The target was a bacterial porin family protein.

Target sequence: MFKKICLTALSAVSVFAMHSAEVNVNNSDLELSARLDMGQFSDNIEPDTIFLGAKYLNADERHSDVRSIDDYQELNFLMQREVSTDFRLGIGAKLNHTKDFVSIPFGVEVVYKLPVTSIIPFYVGASLYAAPEVLSLDKADSFLEYRVTLEAEVIQNAFITAGYRHMDTNYERGDVEYNESLYFGLKVLF

Starting minibinder: SPPNLSPRQQRIRDKSDRAFYDALGKVIEALGSGSDEAWLRSADQMAYAFGVTFAVLFAPVED

A model of the two together, with the target as the first chain:
């Protein structure tokens, strides 16, 4: 039993998560994201298990199906576990806002370390969040967001990211594809 | 890794792990069904999991 615990601890050393900050850009959008690892503040919580974060997306109508959109703000909370050496699974909740739109989506996140023999570790991530009408406030009727990412840890604690996001902010009066785009980014752990 | 957990600290961790996986199941069920009732149950289980997890932050570090 202790051998399995010790082996798990040794494996965890290879993937150490701390607070993070991320900048994602494309031809017209800017996204800023930060997450705080709550395990860094308490010995009772293992690192890399509970995160509180915020996100800001300055999006352009170019990647939307409407002619005018406002910036997007989000507070998020994530609980995650390393379910195997290379696989992390998380559940989360968000409080998000854009013009006349507020919702509380719930969702899942997964991160998989690719089993490639490479000097640079690669990770694939995916997330899916949704808010039905009962979790939609103001003029919101529903929210849907999904993302797929590929990350490379090019320097210790620094990642280059390529990602795809799809975000629907659906209103009582009509559905809006808020943003559907590819992006590139830089993520640092600190 | 916390190799020296007291019996109390171990119970708190086990409770938090159970709450996490229970909430995960509810969120997946809500995402699949889309029903309002499933989403409200997910919210309730998420609130419970958050409560158990944050209670660890305020628990005594030593027993």
């Amino acid at each position: 039993m202790f051998k399995k615990i010790c082996l798990t601890a040794l494996s965890a050393v290879s993937v150490f998560a701390m607070h993070s900050a991320e900048v994602n850009v494309n031809n017209s959008d800017l996204e800023l994201s930060a997450r705080l690892d709550m395990g860094q503040f308490s010995d009772n919580i293992e690192p890399d298990t509970i995160f509180l974060g915020a996100k800001y997306l300055n999006a352009d109508e170019r990647h939307s199906d409407v002619r005018s959109i406002d910036d997007y703000q989000e507070l998020n909370f994530l609980m995650q576990r390393e379910v195997s050496t290379d696989f992390r699974l998380g559940i989360g909740a968000k409080l998000n806002h854009t013009k006349d739109f507020v919702s509380i989506p719930f969702g899942v996140e997964v991160v998989y370390k690719l089993p490639v023999t490479s000097i640079i570790p690669f990770y694939v991530g995916a997330s899916l969040y949704a808010a039905p009408e009962v979790l939609s406030l103001d003029k919101a009727d529903s929210f849907l967001e999904y993302r797929v990412t590929l990350e490379a840890e090019v320097i210790q604690n620094a990642f280059i990211t390529a990602g795809y996001r799809h975000m629907d902010t659906n209103y009582e009066r009509g559905d809006v594809e808020y943003n559907e785009s590819l992006y590139f980014g830089l993520k640092v752990l600190f | 890794s916390p190799p020296n957990l007291s019996p109390r600290q171990q119970r708190i961790r086990d409770k938090s792990d159970r709450a996490f996986y229970d909430a995960l199941g509810k969120v997946i069920e809500a995402l699949g069904s889309g029903s309002d009732e499933a989403w409200l149950r997910s919210a309730d289980q998420m609130a419970y999991a958050f409560g158990v997890t944050f209670a660890v932050l305020f628990a005594p570090v030593e027993d």

All structures and binding effects here came from computation, not from measurement.

For R13H+S42L, the predicted binding call was a large improvement over the starting design. On the binder's first helix, Arg13 had packed against target Glu46 and formed a salt bridge with it, whereas His13 made a hydrogen bond. On the second helix, Ser42 had only grazed target Phe106, and Leu42 packed against it. Covering an aromatic ring with a nonpolar side chain was a plausible source of the gain, although neither edit was tested alone. Both were carried forward in the new running best.

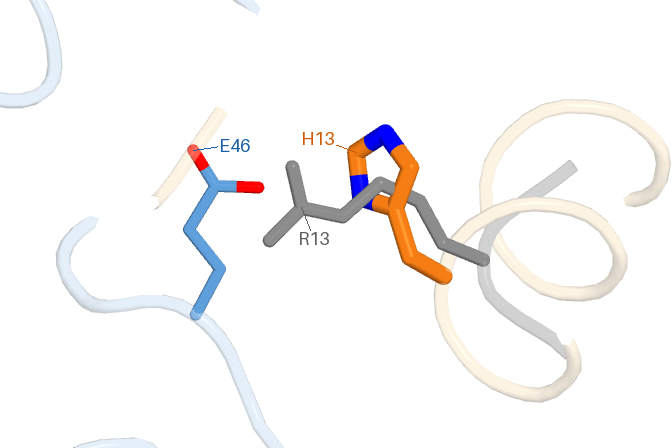
R13H beside target Glu46, with the old side chain in gray, the new one in orange and the target in blue. These views use one predicted model apiece and draw its polar contacts as dashes; a bond that most other predictions lack is treated as absent in the text.

Set against the running best, the S1Y+L31S design was predicted to bind more weakly. Tyr1 reached target Glu46, where Ser1 had lacked a steady partner. Ser31, however, gave up leucine's light contact with target Leu128 and Ala130, and binder Val27 came away from target Gly107 and Val108. A small polar residue probably covered this nonpolar stretch of sheet poorly.

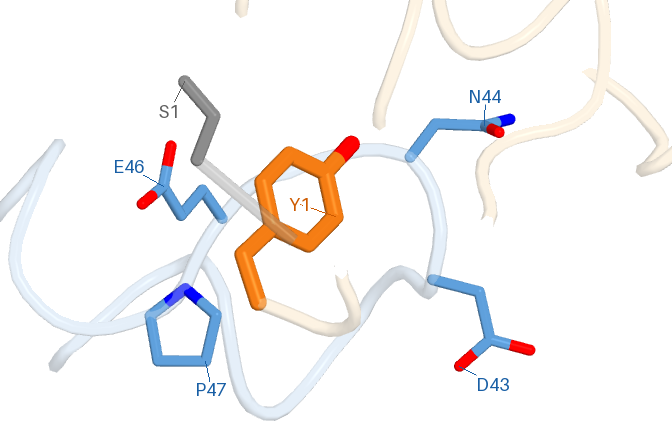
S1Y with target Asp43, Asn44, Glu46 and Pro47, the old binder overlaid on the new pose.

Binding-wise, W39V+L42M was predicted to be badly impaired. Binder Trp39 had lain across target Phe106, Ala130, Pro132 and Leu135. Val39 traded Ala130 for Val134, while Met42 kept leucine's contact with Phe106. The pose shifted, and binder Asp36 and Leu40 both lost target Val134. The broad indole may have been setting the position of this end of the helix, a job valine would be too small for.

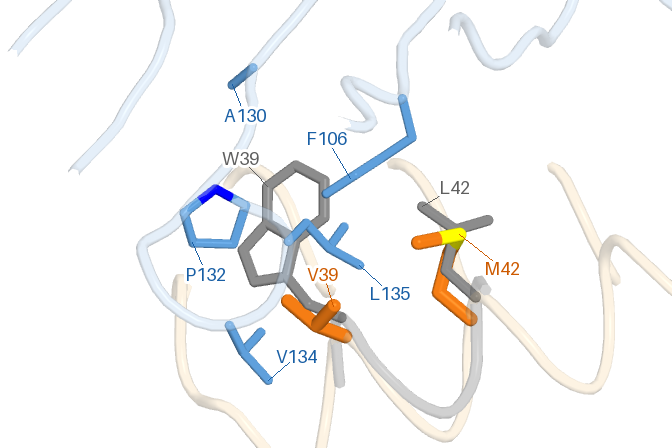
W39V+L42M among target Phe106, Ala130, Pro132, Val134 and Leu135.

The computed call on S1M+D36E was weakened binding relative to the running best. Met1, like serine, found no lasting contact, and Glu36 rested on target Val134 just as Asp36 had. The contacts did not explain the loss.

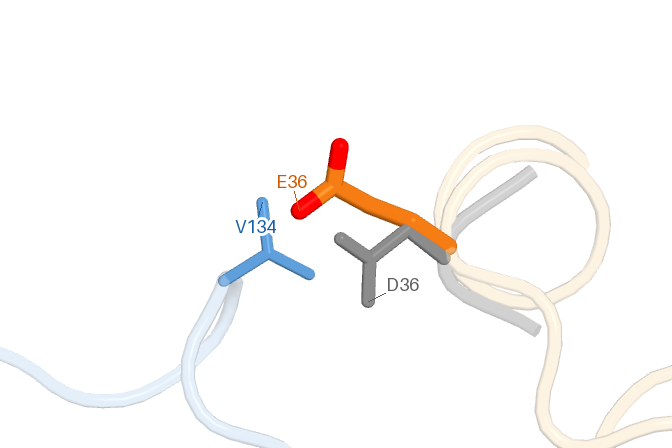
D36E next to target Val134.

S1K+L40I, compared with the running best, was expected to bind less tightly. The previously free binder position 1 now brushed target Glu82, and Ile40 kept leucine's contact with target Val134. Contacts even appeared elsewhere, including a hydrogen bond from binder Arg8 to target Asn44. Beta-branched isoleucine generally suits a helix less well than leucine, which might have mattered, but the interface offered no clear cause.

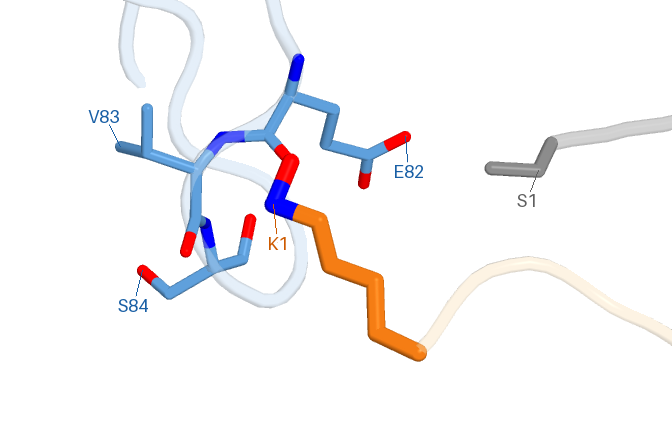
S1K near target Glu82, Val83 and Ser84, with the old binder superimposed on the new pose.

In terms of predicted binding, I12L+D36L was impaired. Binder Ile12 had packed against target Asn44, but Leu12 held no steady contact, and binder Leu57 lost target Phe41. Leu36 still met target Val134. Side-chain shape may have mattered at position 12, and the more hydrophobic partner for Val134 was not enough to make the pair favorable.

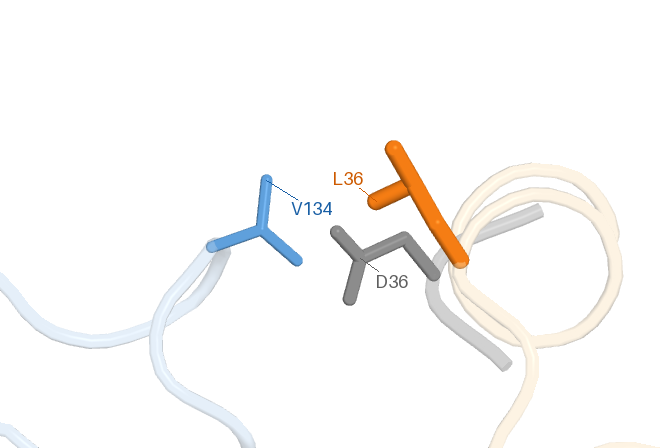
D36L alongside target Val134.

For A23F+D36L, the prediction was greatly weakened binding relative to the running best. No reliable pose emerged, so the new contacts could not be read. Binder Ala23 had sat just within reach of target Met79 and Ile91, and Asp36 against target Val134. Since the previous design had kept a pose with D36L, the likelier culprit was a phenylalanine too bulky for the gap at position 23.

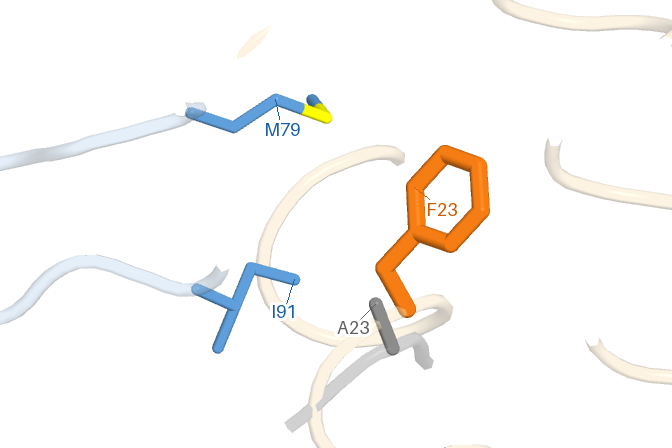
A23F with target Met79 and Ile91.

Versus the running best, A43V+V56H was modelled as a far weaker binder. Val43 kept alanine's contact with target Phe106 and added Leu135. Binder Val56 had packed against target Asn44 and Ile45, whereas His56 only skimmed Ile45. Binder Phe20, Leu40 and Met46 also lost target Leu89, Val134 and Phe77, respectively. Extra bulk at either edited site could have disturbed how the helices lay on the target.

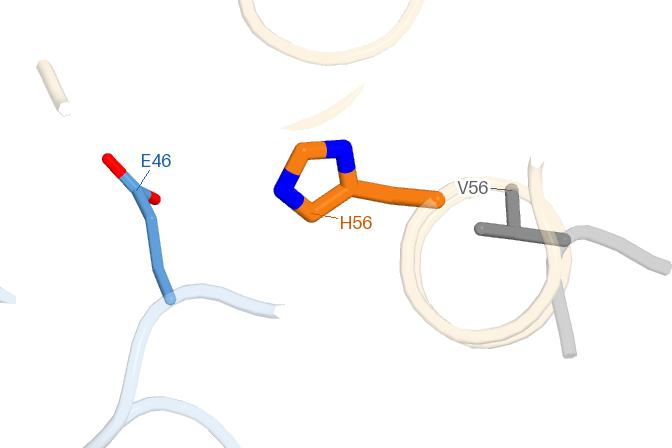
V56H and target Glu46, with the old binder laid over the new pose.

As for binding, F20M+L57I was computed to be severely impaired. Binder Phe20 had spanned target Met79, Gln80, Arg81, Leu89 and Ile91, and Met20 no longer reached Leu89. Ile57 exchanged leucine's packing against target Met38, Phe41 and Ile45 for contact with target Ile50 and a backbone hydrogen bond to target Ser42. Hydrogen bonds from binder His13 to target Glu46 and from binder Ser16 to target Arg81 disappeared too. Both edits kept a hydrophobic side chain, which suggested that shape mattered at one or both sites.

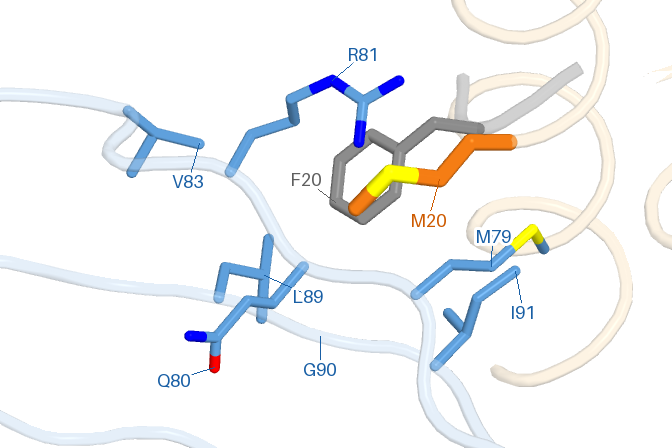
F20M amid target Met79, Gln80, Arg81, Val83, Leu89, Gly90 and Ile91.

The call for D36F+T53F was weaker predicted binding than the running best. Phe36 stayed on target Val134. Binder Thr53 had touched target Ile50 and Phe77, and Phe53 added Met38, Ile45 and Leu52. Meanwhile, binder Ser16 lost a hydrogen bond to target Arg81, and binder Leu40 and Met46 lost target Val134 and Gly92. A larger ring may have gained local packing at the expense of the fit elsewhere.

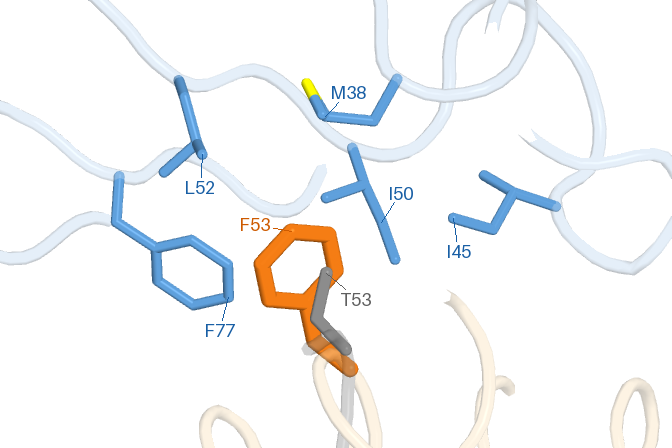
T53F among target Met38, Ile45, Ile50, Leu52 and Phe77.

Next to the running best, F20K+V27I was predicted to bind far more weakly, and it could not be placed on the target with confidence. Binder Phe20 had covered a largely nonpolar patch, and Val27 had rested on target Gly107 and Val108. Lysine would put a charge on that patch, close to the positive target Arg81. That seemed the likelier problem, though Ile27 could have contributed.

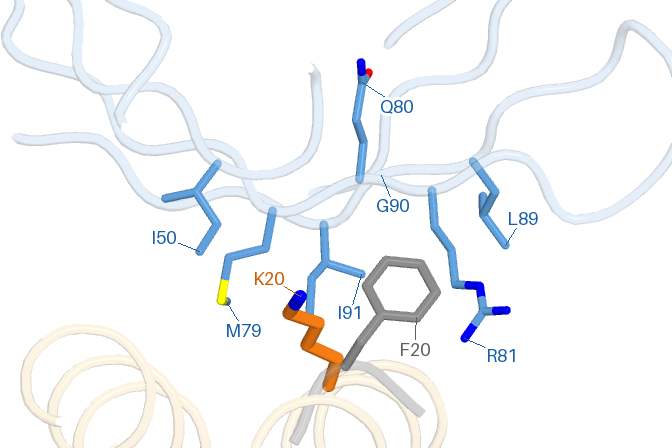
F20K with target residues including Met79, Arg81, Leu89 and Ile91.

Binding-wise, S1P+A23V was impaired in the prediction. Pro1, like serine, had no stable target contact. Val23 pressed against target Met79 and Ile91, which alanine had hardly reached, but binder Val27 lost target Gly107 and Val108, and binder Met46 lost Met79. Together with the Phe23 design, this suggested that position 23 needed to stay small for its neighbors to settle.

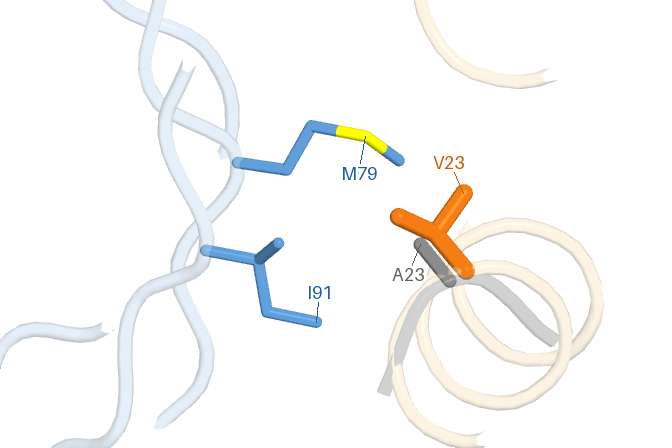
A23V facing target Met79 and Ile91.

For S16Q+L31Y, the computed call was improved binding relative to the running best. Where Leu31 had made only glancing contact, Tyr31 packed against target Gly107, Leu128 and Ala130 and hydrogen-bonded to the backbone of target Phe106 and Ala130. Gln16 kept its backbone hydrogen bond to target Arg81 but lacked the one serine's side chain had made. Tyrosine's combination of a ring and a hydroxyl offered a reasonable explanation, though its effect was not isolated. Both edits joined the running best.

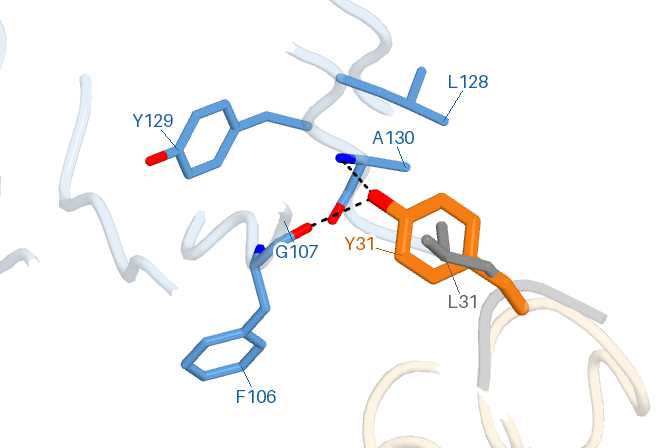
L31Y with target Phe106, Gly107, Leu128, Tyr129 and Ala130.

Against that running best, F50I+V56Q was predicted to bind tighter. Binder Phe50 had touched target Leu52 and Phe77, and its replacement kept only Phe77. Gln56 preserved valine's packing against target Asn44 and Ile45, while its backbone gained hydrogen bonds to target Ser42 and Asn44. Binder Arg8 also bonded to the backbone of target Asp43, and binder Ile12 and His13 gained packing against target Ile45 and Glu46. The pair may have seated the binder better along this mostly polar loop, and both edits were carried forward.

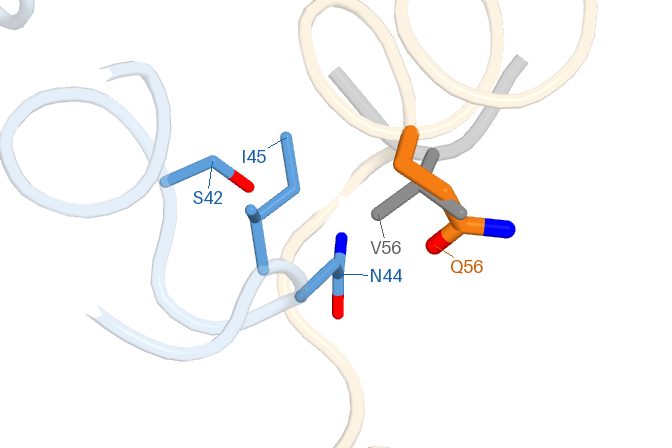
V56Q beside target Ser42, Asn44 and Ile45.

Predicted binding for V27L+Q56D was essentially unchanged. Binder Val27 had by then touched only target Ile91, and Leu27 added Phe106 and Gly107, but binder Phe20, Ala23 and Tyr31 lost target Val83, Ile91 and Gly107, respectively. Asp56 reproduced glutamine's contacts, consistent with hydrogen bonds made through the backbone. Gains and losses may have cancelled, and neither edit was kept.

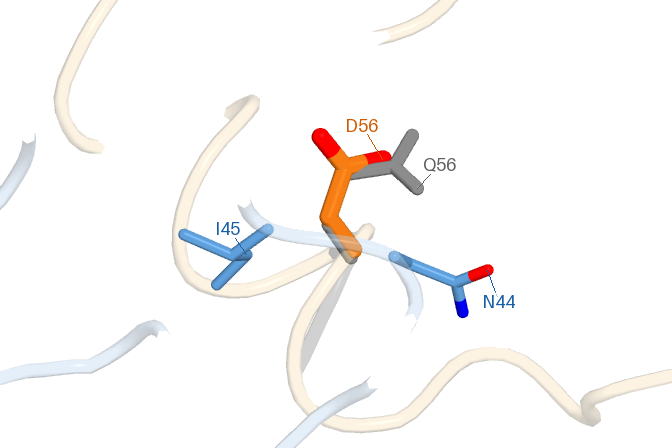
Q56D next to target Asn44 and Ile45.

The best design overall carried R13H+S16Q+L31Y+S42L+F50I+V56Q. It was predicted to bind far better than the start, with a confidently modelled interface.

Final sequence: SPPNLSPRQQRIHDKQDRAFYDALGKVIEAYGSGSDEAWLRLADQMAYAIGVTFAQLFAPVED

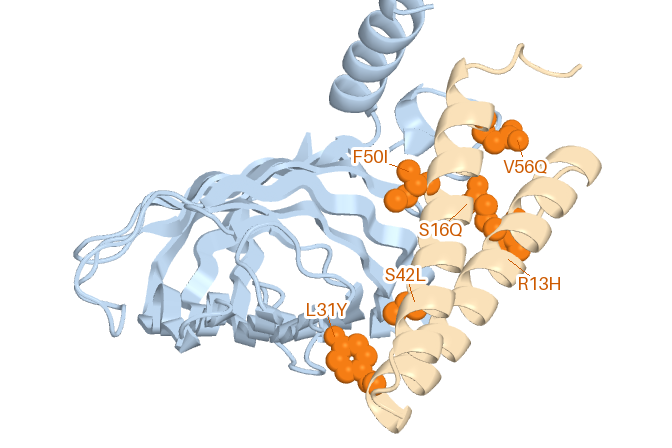
The whole final complex, with the target in pale blue, the binder in pale orange and side chains that differ from the start as orange spheres.

Overall, the predictions favored two helices laying well-fitted nonpolar side chains across the target's strands. Binder Phe20 and Met46 covered the area around target Met79 and Ile91, with binder Leu24 alongside. Binder Trp39 and Leu42 covered target Phe106, and binder Tyr31 combined packing with hydrogen bonds to the target backbone. Polar residues served the edge: binder Arg8, His13, Gln16 and Gln56 met the target loop from Ser42 to Glu46, and binder Asp17 paired with target Arg81. Aspartate also appeared acceptable at binder position 56.

Because the edits came in pairs, the cautions remained inferences. On the binder, the predictions favored keeping the aromatics at 20 and 39, small residues at 23, 43 and 53, and Ile12, Asp36, Leu40 and Leu57 as they were. They went against designs with a charge at 20, serine at 31, histidine at 56, or added bulk that won local contacts while loosening the rest of the interface.